# Shaping a nanobody interface against a YbaK domain protein

The target is a bacterial YbaK/aminoacyl-tRNA synthetase-associated domain-containing protein. The site considered here combines β-strands, part of a helix and neighbouring loops.

Target sequence: MKTLVMETESKKPILVLMHGDCEVSTRQLARLMGVKHITPCEVEVAQKHTGYQVGGISPFGTRRQMPVYAESSLFQLSRIYINGGKRGFLVEIDPNNLREVLNVTEVEVALQASP

The binder is a 126-residue nanobody with this starting sequence: QVQLVESGGGLVQAGGSLRLSCAASGRTSSISAVGWYRQAPGKQRELVAAITTRSLPFYGDFVKGRFTISRGNAKNTVYLQMNSLSVEDTAVYYCAAELSTPGRKYNFAEEGFDYWGQGTQVTVSS

Folding the sequences together gives this model.
């Protein structure tokens, strides 16, 4: 699982939780949120909002509280590995525990990577 | 203020098992999670496992199903059951507690834990 820091056209940051091998449909996410567009944050902006280094971003313990959107198909898995707050630091969880410890909004925005 | 006391460490042969206990006392109502860290000589501390007050467990990736963290509901005690131990598991094991913060944030890195025990030695002999 990967944690992406994204922003709206008004520069409001969000977190997106996605399968490591999928991309985010920013068009569909923008439609679901009722905003004009969603783009990834610049590296420096993402690090400022989260307090983590890119490659080590955890959805836990972020410096700024941000809405969390999670790809619903993550919850079909029996276990996931999530970054614990630095590069190479992974923790294993049951994805249903993610719902309990984070206030997520579930969305269907995964795009399969092209072969 | 929170005090953490570890117990259950000791010497064990490779392939063996140990059960560590961490007893919390003091103002424990603000604790959001309890974790186990370990530090081998010459190495950095690393997360072994953590458990929330709702008994939701998290494990370091090196654990690979060998260890189980659990919480005793009637007492402020957290257990780490360690099975299939190898010499690479030899370390000082520290209990640590994280206090709740607004927004239900958890930080599993070392700096996210507010209170630490003095540690208990686990030695695995070949």
């Amino acid at each position: 699982m990967k944690t992406l820091v994204m922003e709206t056209e008004s520069k409001k940051p969000i977190l997106v939780l996605m399968h490591g091998d999928c991309e985010v449909s920013t068009r569909q996410l923008a439609r679901l949120m009722g905003v004009k567009h969603i783009t990834p944050c610049e590296v420096e902006v993402a690090q400022k909002h989260t307090g983590y280094q890119v490659g080590g971003i955890s959805p836990f313990g972020t410096r700024r509280q941000m809405p969390v959107y999670a790809e619903s198909s993550l919850f079909q898995l029996s276990r996931i590995y999530i970054n614990g707050g630095k590069r190479g630091f992974l923790v294993e969880i049951d994805p249903n525990n993610l719902r309990e410890v984070l206030n997520v909004t579930e969305v269907e925005v995964a795009l399969q990577a092209s072969p | 203020q929170v005090q953490l006391v570890e117990s259950g460490g000791g010497l064990v042969q490779a392939g063996g098992s140990l059960r560590l206990s961490c007893a919390a006392s003091g103002r424990t109502s603000s604790i959001s999670a309890v974790g186990w860290y370990r530090q081998a000589p010459g190495k950095q501390r690393e997360l072994v496992a953590a458990i929330t007050t709702r008994s939701l467990p998290f494990y370091g990736d090196f654990v690979k199903g060998r260890f189980t963290i659990s919480r005793g509901n009637a007492k402020n005690t957290v257990y780490l059951q360690m099975n299939s131990l190898s010499v690479e598991d030899t370390a000082v094991y520290y209990c640590a507690a994280e206090l709740s913060t607004p927004g239900r944030k958890y930080n599993f890195a070392e700096e996210g834990f507010d209170y630490w025990g003095q540690g208990t030695q686990v030695t695995v002999s070949s």

Numbering runs sequentially along each chain, with no antibody scheme applied. All structures and binding outcomes here are computed predictions, untested by experiment.

At the start, binder Y59 in CDR2 and D61 in the framework form backbone hydrogen bonds with target strand residues E92 and L90, respectively. Also in CDR2, R54 makes a salt bridge to target E100, L56 rests on the helix, and F58 lies between strand and helix. CDR3 residues Y106, N107 and F108 together meet target F60, G61 and V101, while framework L47 touches target F89.

Each trial compares one binder mutation with the reference, the best design so far.

## The target's G61 loop and the binder's CDR1

The N107→D variant is predicted to leave this binder less able to bind the target. In CDR3, N107 lies against target G61, whereas the aspartate variant cannot be placed reliably on the target. The two side chains are nearly the same shape, so the new negative charge is a plausible cause. N107 stays.

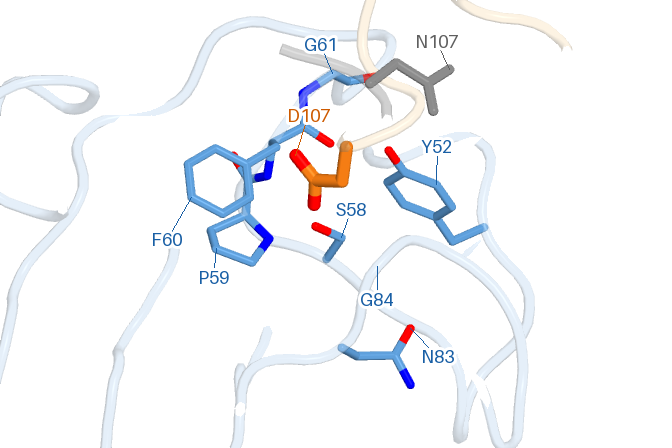
N107→D laid onto the earlier design's pose, with the old side chain in gray, the new one in orange and target residues, including F60 and G61, in blue. These views use one predicted model apiece and draw its polar contacts as dashes; the description keeps to bonds found in a majority of the models.

Against the target, A33→L makes for a far better predicted binder. Neither side chain at this CDR1 position keeps a contact with the target, but binder R104 now meets target G61 and binder F108 reaches target V91. The larger leucine may fill space within the nanobody and support CDR3, an indirect effect. This variant becomes the reference.

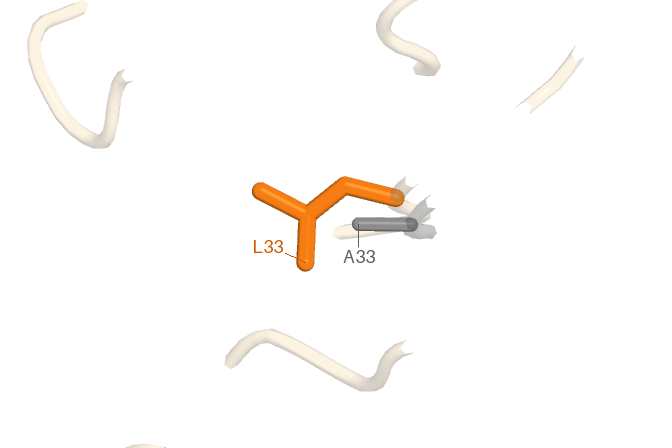
A33→L, with no target residue near enough to be drawn.

## CDR2 across the strand and helix

With F58→I, the binder likely ranks below the reference. F58 touches target V91 and I93 on the strand and V101 on the helix; isoleucine keeps only the strand contacts. Binder L56 also loses target E100, and binder N107 loses target G61. Hydrophobicity alone seems insufficient here without the reach of the ring, and F58 is retained.

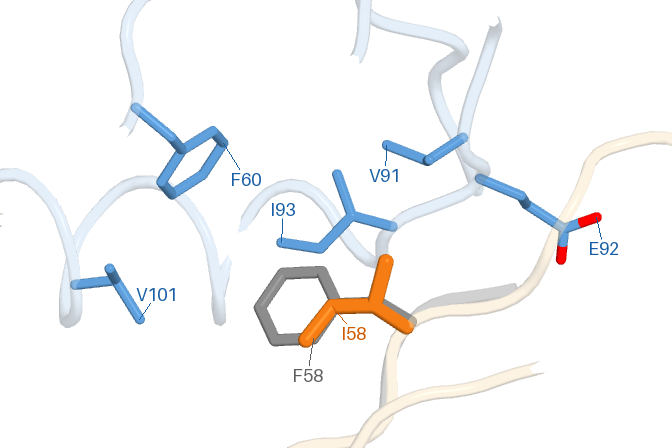
F58→I among target F60, V91, E92, I93 and V101.

The Y59→V variant is expected to be far less able to bind the target. Y59 pairs its backbone with that of target E92, and with valine no dependable bound arrangement emerges. Valine has the same backbone groups, so the old contact does not explain the loss. Its branching at the β-carbon may disturb the local fit. The mutation is dropped.

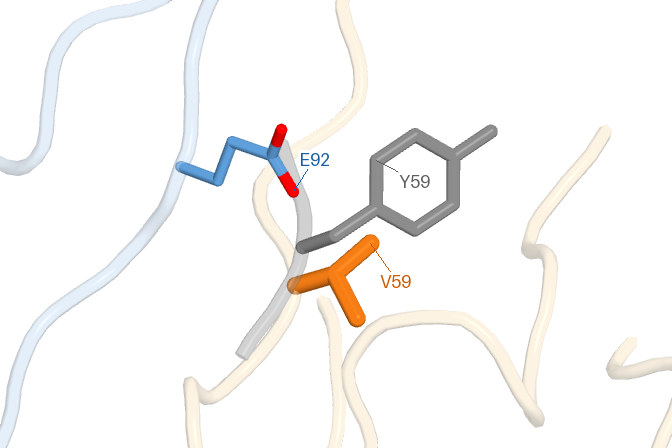
Y59→V beside target E92.

L56→I makes for a better binder in the predictions. Leucine rests on target N97 and E100, and isoleucine keeps these while adding V101. Since the residues are isomers, the gain probably comes from shape: moving the branch brings nonpolar surface against the helix without adding bulk. I56 joins L33 in the reference.

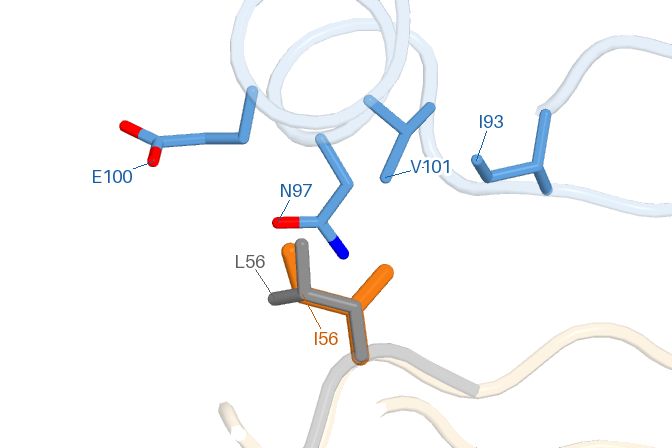
L56→I with target I93, N97, E100 and V101.

## Around the hydrophobic patch

With F108→Y, the binder likely falls far below the reference. F108 in CDR3 nestles against target F60, F89 and V91, while the tyrosine variant has no trustworthy placement. Tyrosine adds only a hydroxyl, but burying that group among nonpolar side chains may crowd them or strip away its water without supplying a hydrogen-bond partner. F108 stays.

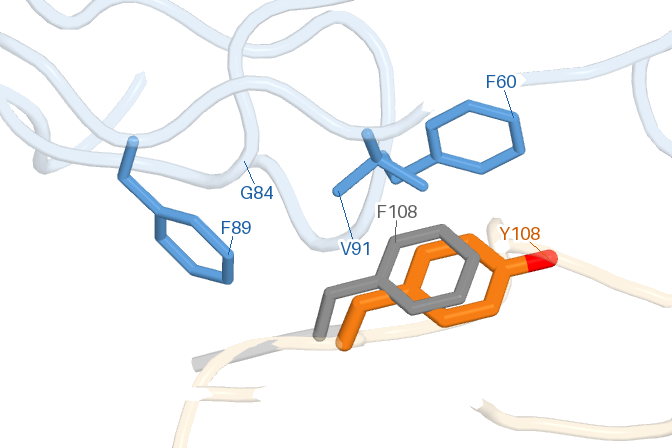
F108→Y laid onto the earlier design's pose, with target F60, G84, F89 and V91.

The T52→V variant is predicted to bind the target less well. In CDR2, T52 only grazes target V101, and valine holds no lasting contact. So small a change at the interface explains little. Valine replaces threonine's hydroxyl with a methyl, which might remove an interaction that shapes the binder's own loop. T52 is kept.

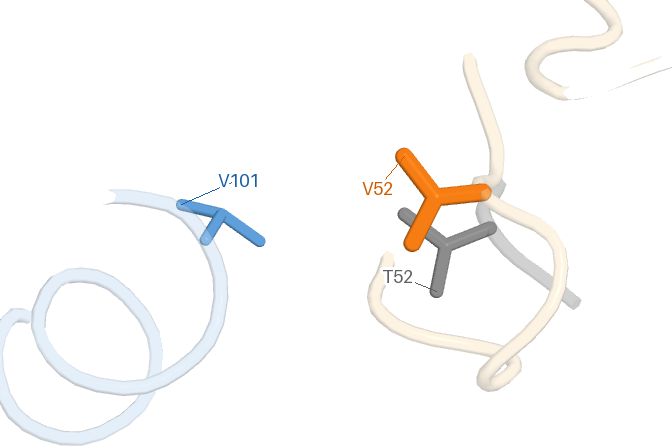
T52→V near target V101.

## The strand edge and the CDR3 loop

Against the target, Y59→W makes for an essentially unchanged predicted binder. The backbone hydrogen bond to target E92 persists, the indole also leans on that residue, and binder L47 gains target V91. Extra contact evidently need not improve a design, and the reference keeps Y59.

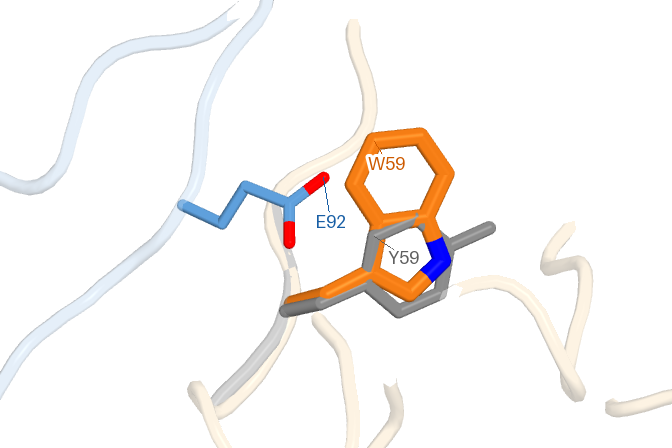
Y59→W beside target E92.

With R104→I, the binder likely ranks alongside the reference. This CDR3 arginine touches target G61, while isoleucine makes no persistent contact. Losing both the charge and the contact has little effect, which suggests that the earlier gain from L33 owes little to R104. The mutation is not carried forward.

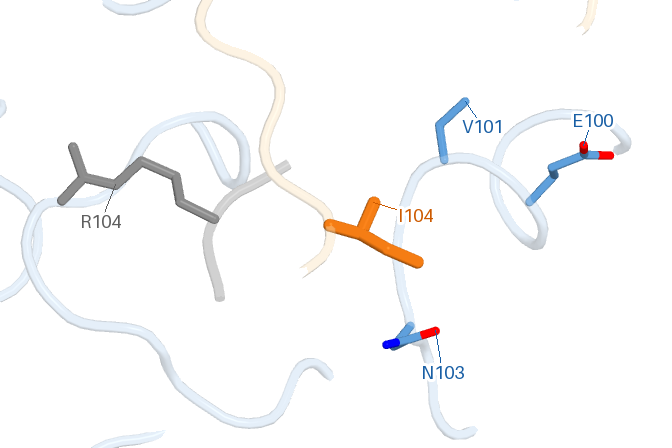
R104→I, with the old binder laid onto the new pose and target E100, V101 and N103 drawn.

The A109→L variant is expected to leave this binder better able to bind the target. Alanine at this CDR3 position merely brushes target G84 and F89, whereas leucine settles against Y52, G85, K86 and F89. Elsewhere, binder F58 gains target F60 and binder N107 loses target G61. Leucine seems to fill a recess that a methyl group cannot, and this variant becomes the reference.

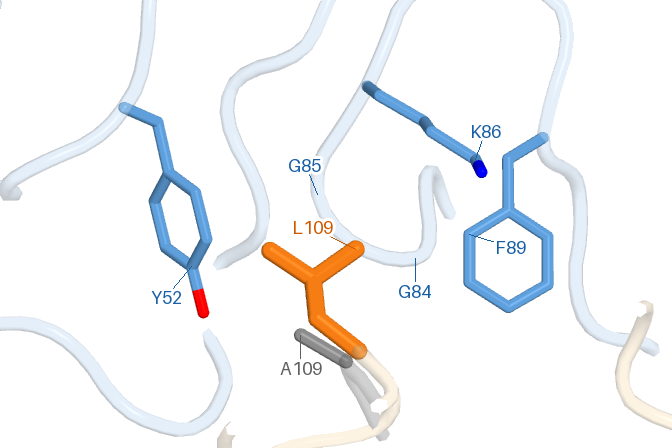
A109→L among target Y52, G84, G85, K86 and F89.

R104→Y makes for a binder of about the same predicted strength. In the present reference, R104 no longer holds a steady contact, and tyrosine restores one to target G61. With charged, aliphatic and aromatic residues faring alike, this position appears to contribute little. R104 remains.

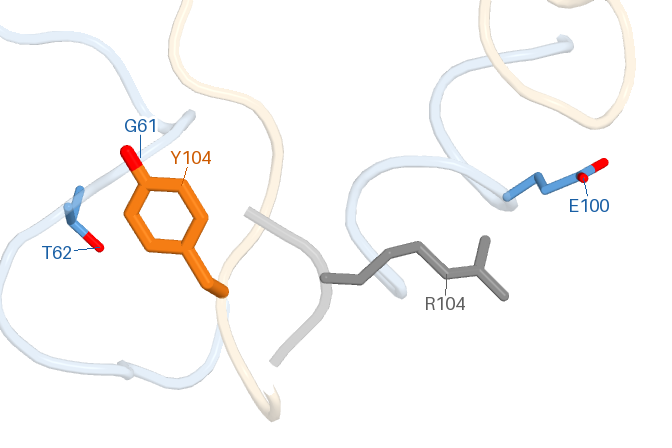
R104→Y with target G61, T62 and E100.

## The helix face and the loops beside F89

With I56→V, the binder likely stays level with the reference. Valine is one carbon smaller but still meets target N97, E100 and V101, and binder R104 regains target G61. Both isoleucine and valine branch at the β-carbon, supporting the idea that shape matters more than length here. The reference keeps I56.

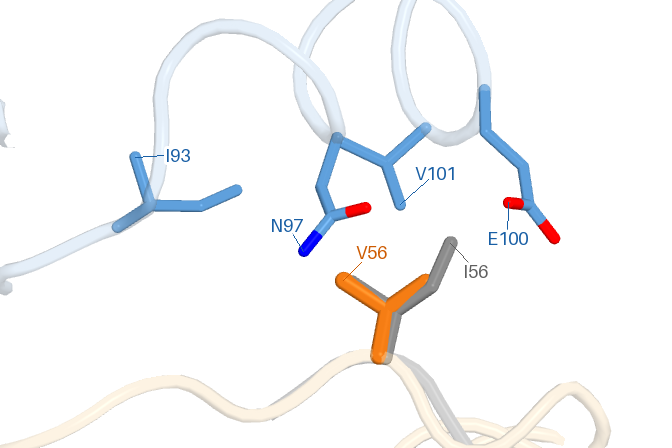
I56→V with target I93, N97, E100 and V101.

The L109→Y variant is predicted to be less able to bind the target. Leucine contacts target Y52, G85, K86 and F89, but tyrosine retains only K86. Its long, rigid ring and polar tip probably fit the recess poorly. Leucine outranks both a smaller and a larger residue at this position, and it stays.

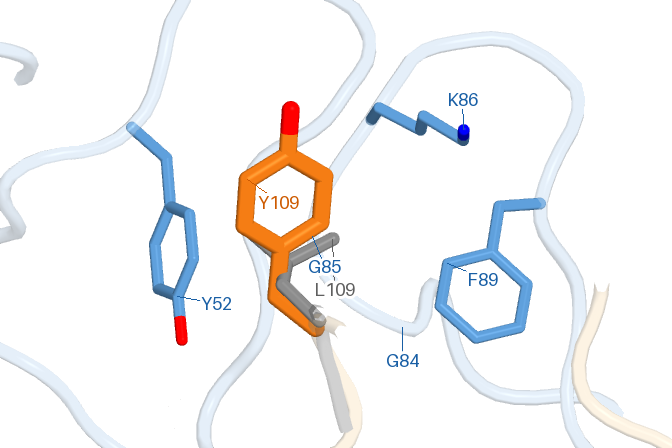
L109→Y among target Y52, G84, G85, K86 and F89.

## CDR2 and the target's glutamates

Against the target, R54→H leaves predicted binding much as it was. Arginine lies along target E100 and forms a salt bridge with it, while the shorter, mostly neutral histidine scarcely reaches it. Salt bridges often yield little net benefit because both charges already interact well with water, which may be the case here. R54 is retained.

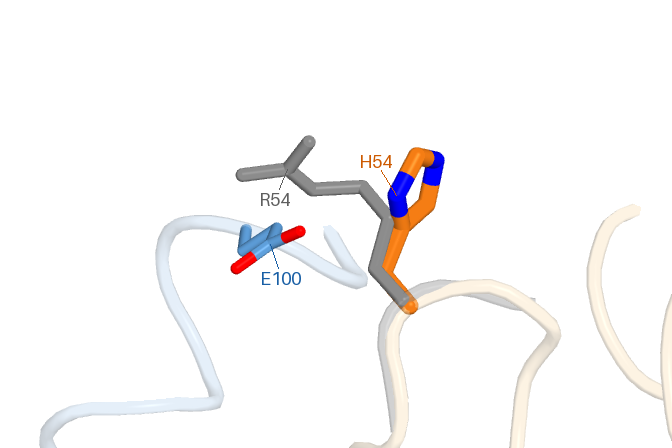
R54→H near target E100.

With Y59→H, the binder likely ranks about even with the reference. The backbone hydrogen bond to target E92 survives with the smaller, more polar ring, as it does with tryptophan. Ring size therefore seems unimportant, and the reference is unchanged.

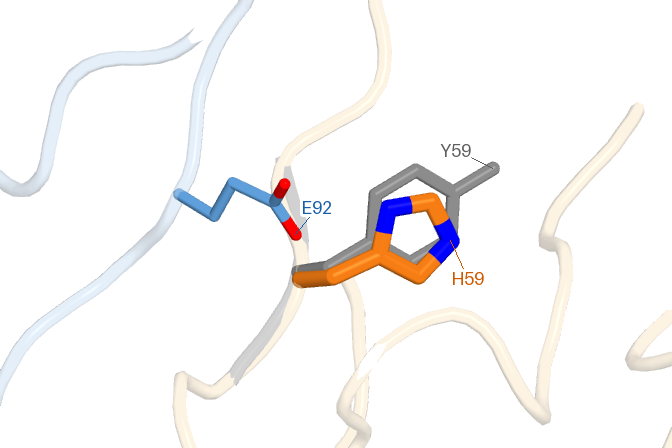
Y59→H beside target E92.

The Y59→N variant is expected to be about as able to bind as the reference. Asparagine preserves the backbone pairing with target E92 and adds a further hydrogen bond to it, so a ring appears unnecessary. Of the residues tried here, only valine is β-branched and only valine does badly, although its small, wholly nonpolar side chain could also be responsible. Y59 stays.

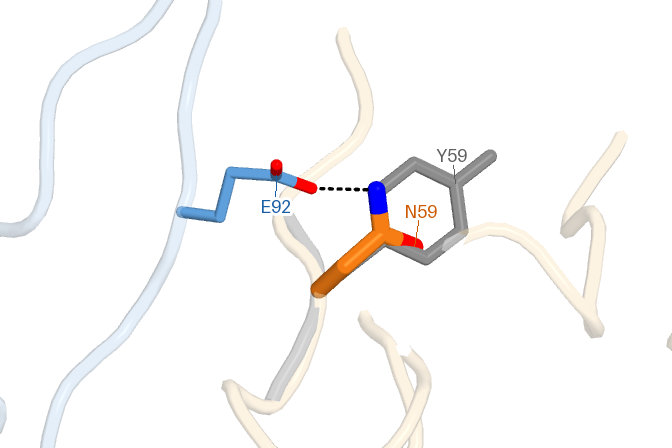
Y59→N beside target E92.

## CDR3 near F60, and CDR1

Y106→E makes for a worse predicted binder. In the reference, Y106 lies against target F60 and V101, and glutamate touches the same residues, so lost partners cannot explain the result. A likely reason is that a carboxylate is costly to hold against nonpolar side chains that suit an aromatic ring. Y106 is kept.

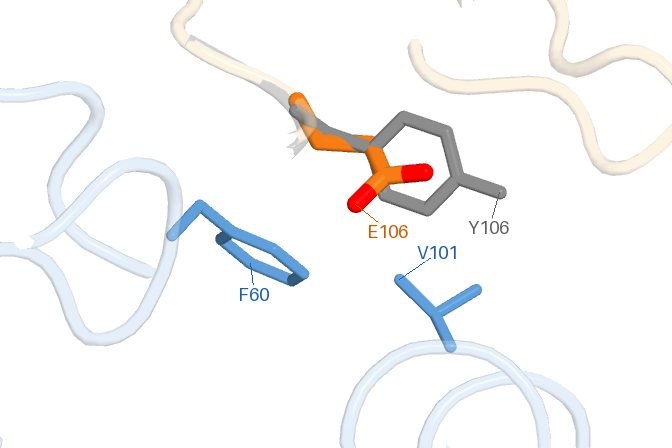
Y106→E with target F60 and V101.

With S32→K, the binder likely ranks alongside the reference. Neither serine nor lysine at this CDR1 position keeps in touch with the target. Unlike leucine at neighbouring position 33, the larger side chain brings no new contacts elsewhere, perhaps because it points into solvent. The mutation is not adopted.

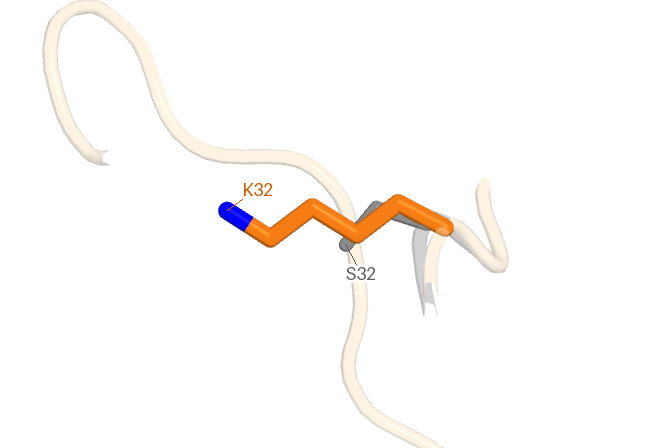
S32→K, with no target residue near enough to be drawn.

## The interface as a whole

The best design overall carries A33→L, L56→I and A109→L. It is predicted to bind far better than the starting design, and its interface is modelled with confidence.

Final sequence: QVQLVESGGGLVQAGGSLRLSCAASGRTSSISLVGWYRQAPGKQRELVAAITTRSIPFYGDFVKGRFTISRGNAKNTVYLQMNSLSVEDTAVYYCAAELSTPGRKYNFLEEGFDYWGQGTQVTVSS

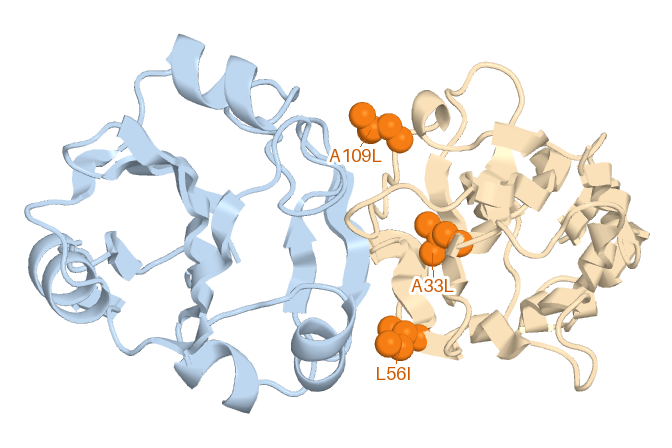
The whole final complex, with the target in pale blue, the binder in pale orange and side chains that differ from the start as orange spheres.

The predictions favor a binder that covers the target's hydrophobic patch while pairing with the adjacent strand. Binder F58 spans target F60, V91, I93 and V101, binder F108 covers F60, F89 and V91, and binder Y106 adds a ring against F60 and V101. Binder positions 59 and 61 supply the backbone hydrogen bonds to target E92 and L90, with tyrosine, tryptophan, histidine or asparagine all acceptable at 59.

Around this core, the preferred binder residues are isoleucine or valine at 56 against the helix, leucine at 109 beside target Y52 and F89, and leucine at 33, probably as internal support. Positions 32, 54 and 104 tolerate the substitutions tried.

The predictions argue against acidic residues at binder positions 106 and 107, tyrosine at 108 or 109, isoleucine in place of the ring at 58, and valine at 52 or 59. The largest expected penalties come from the added hydroxyl at 108 and valine at 59.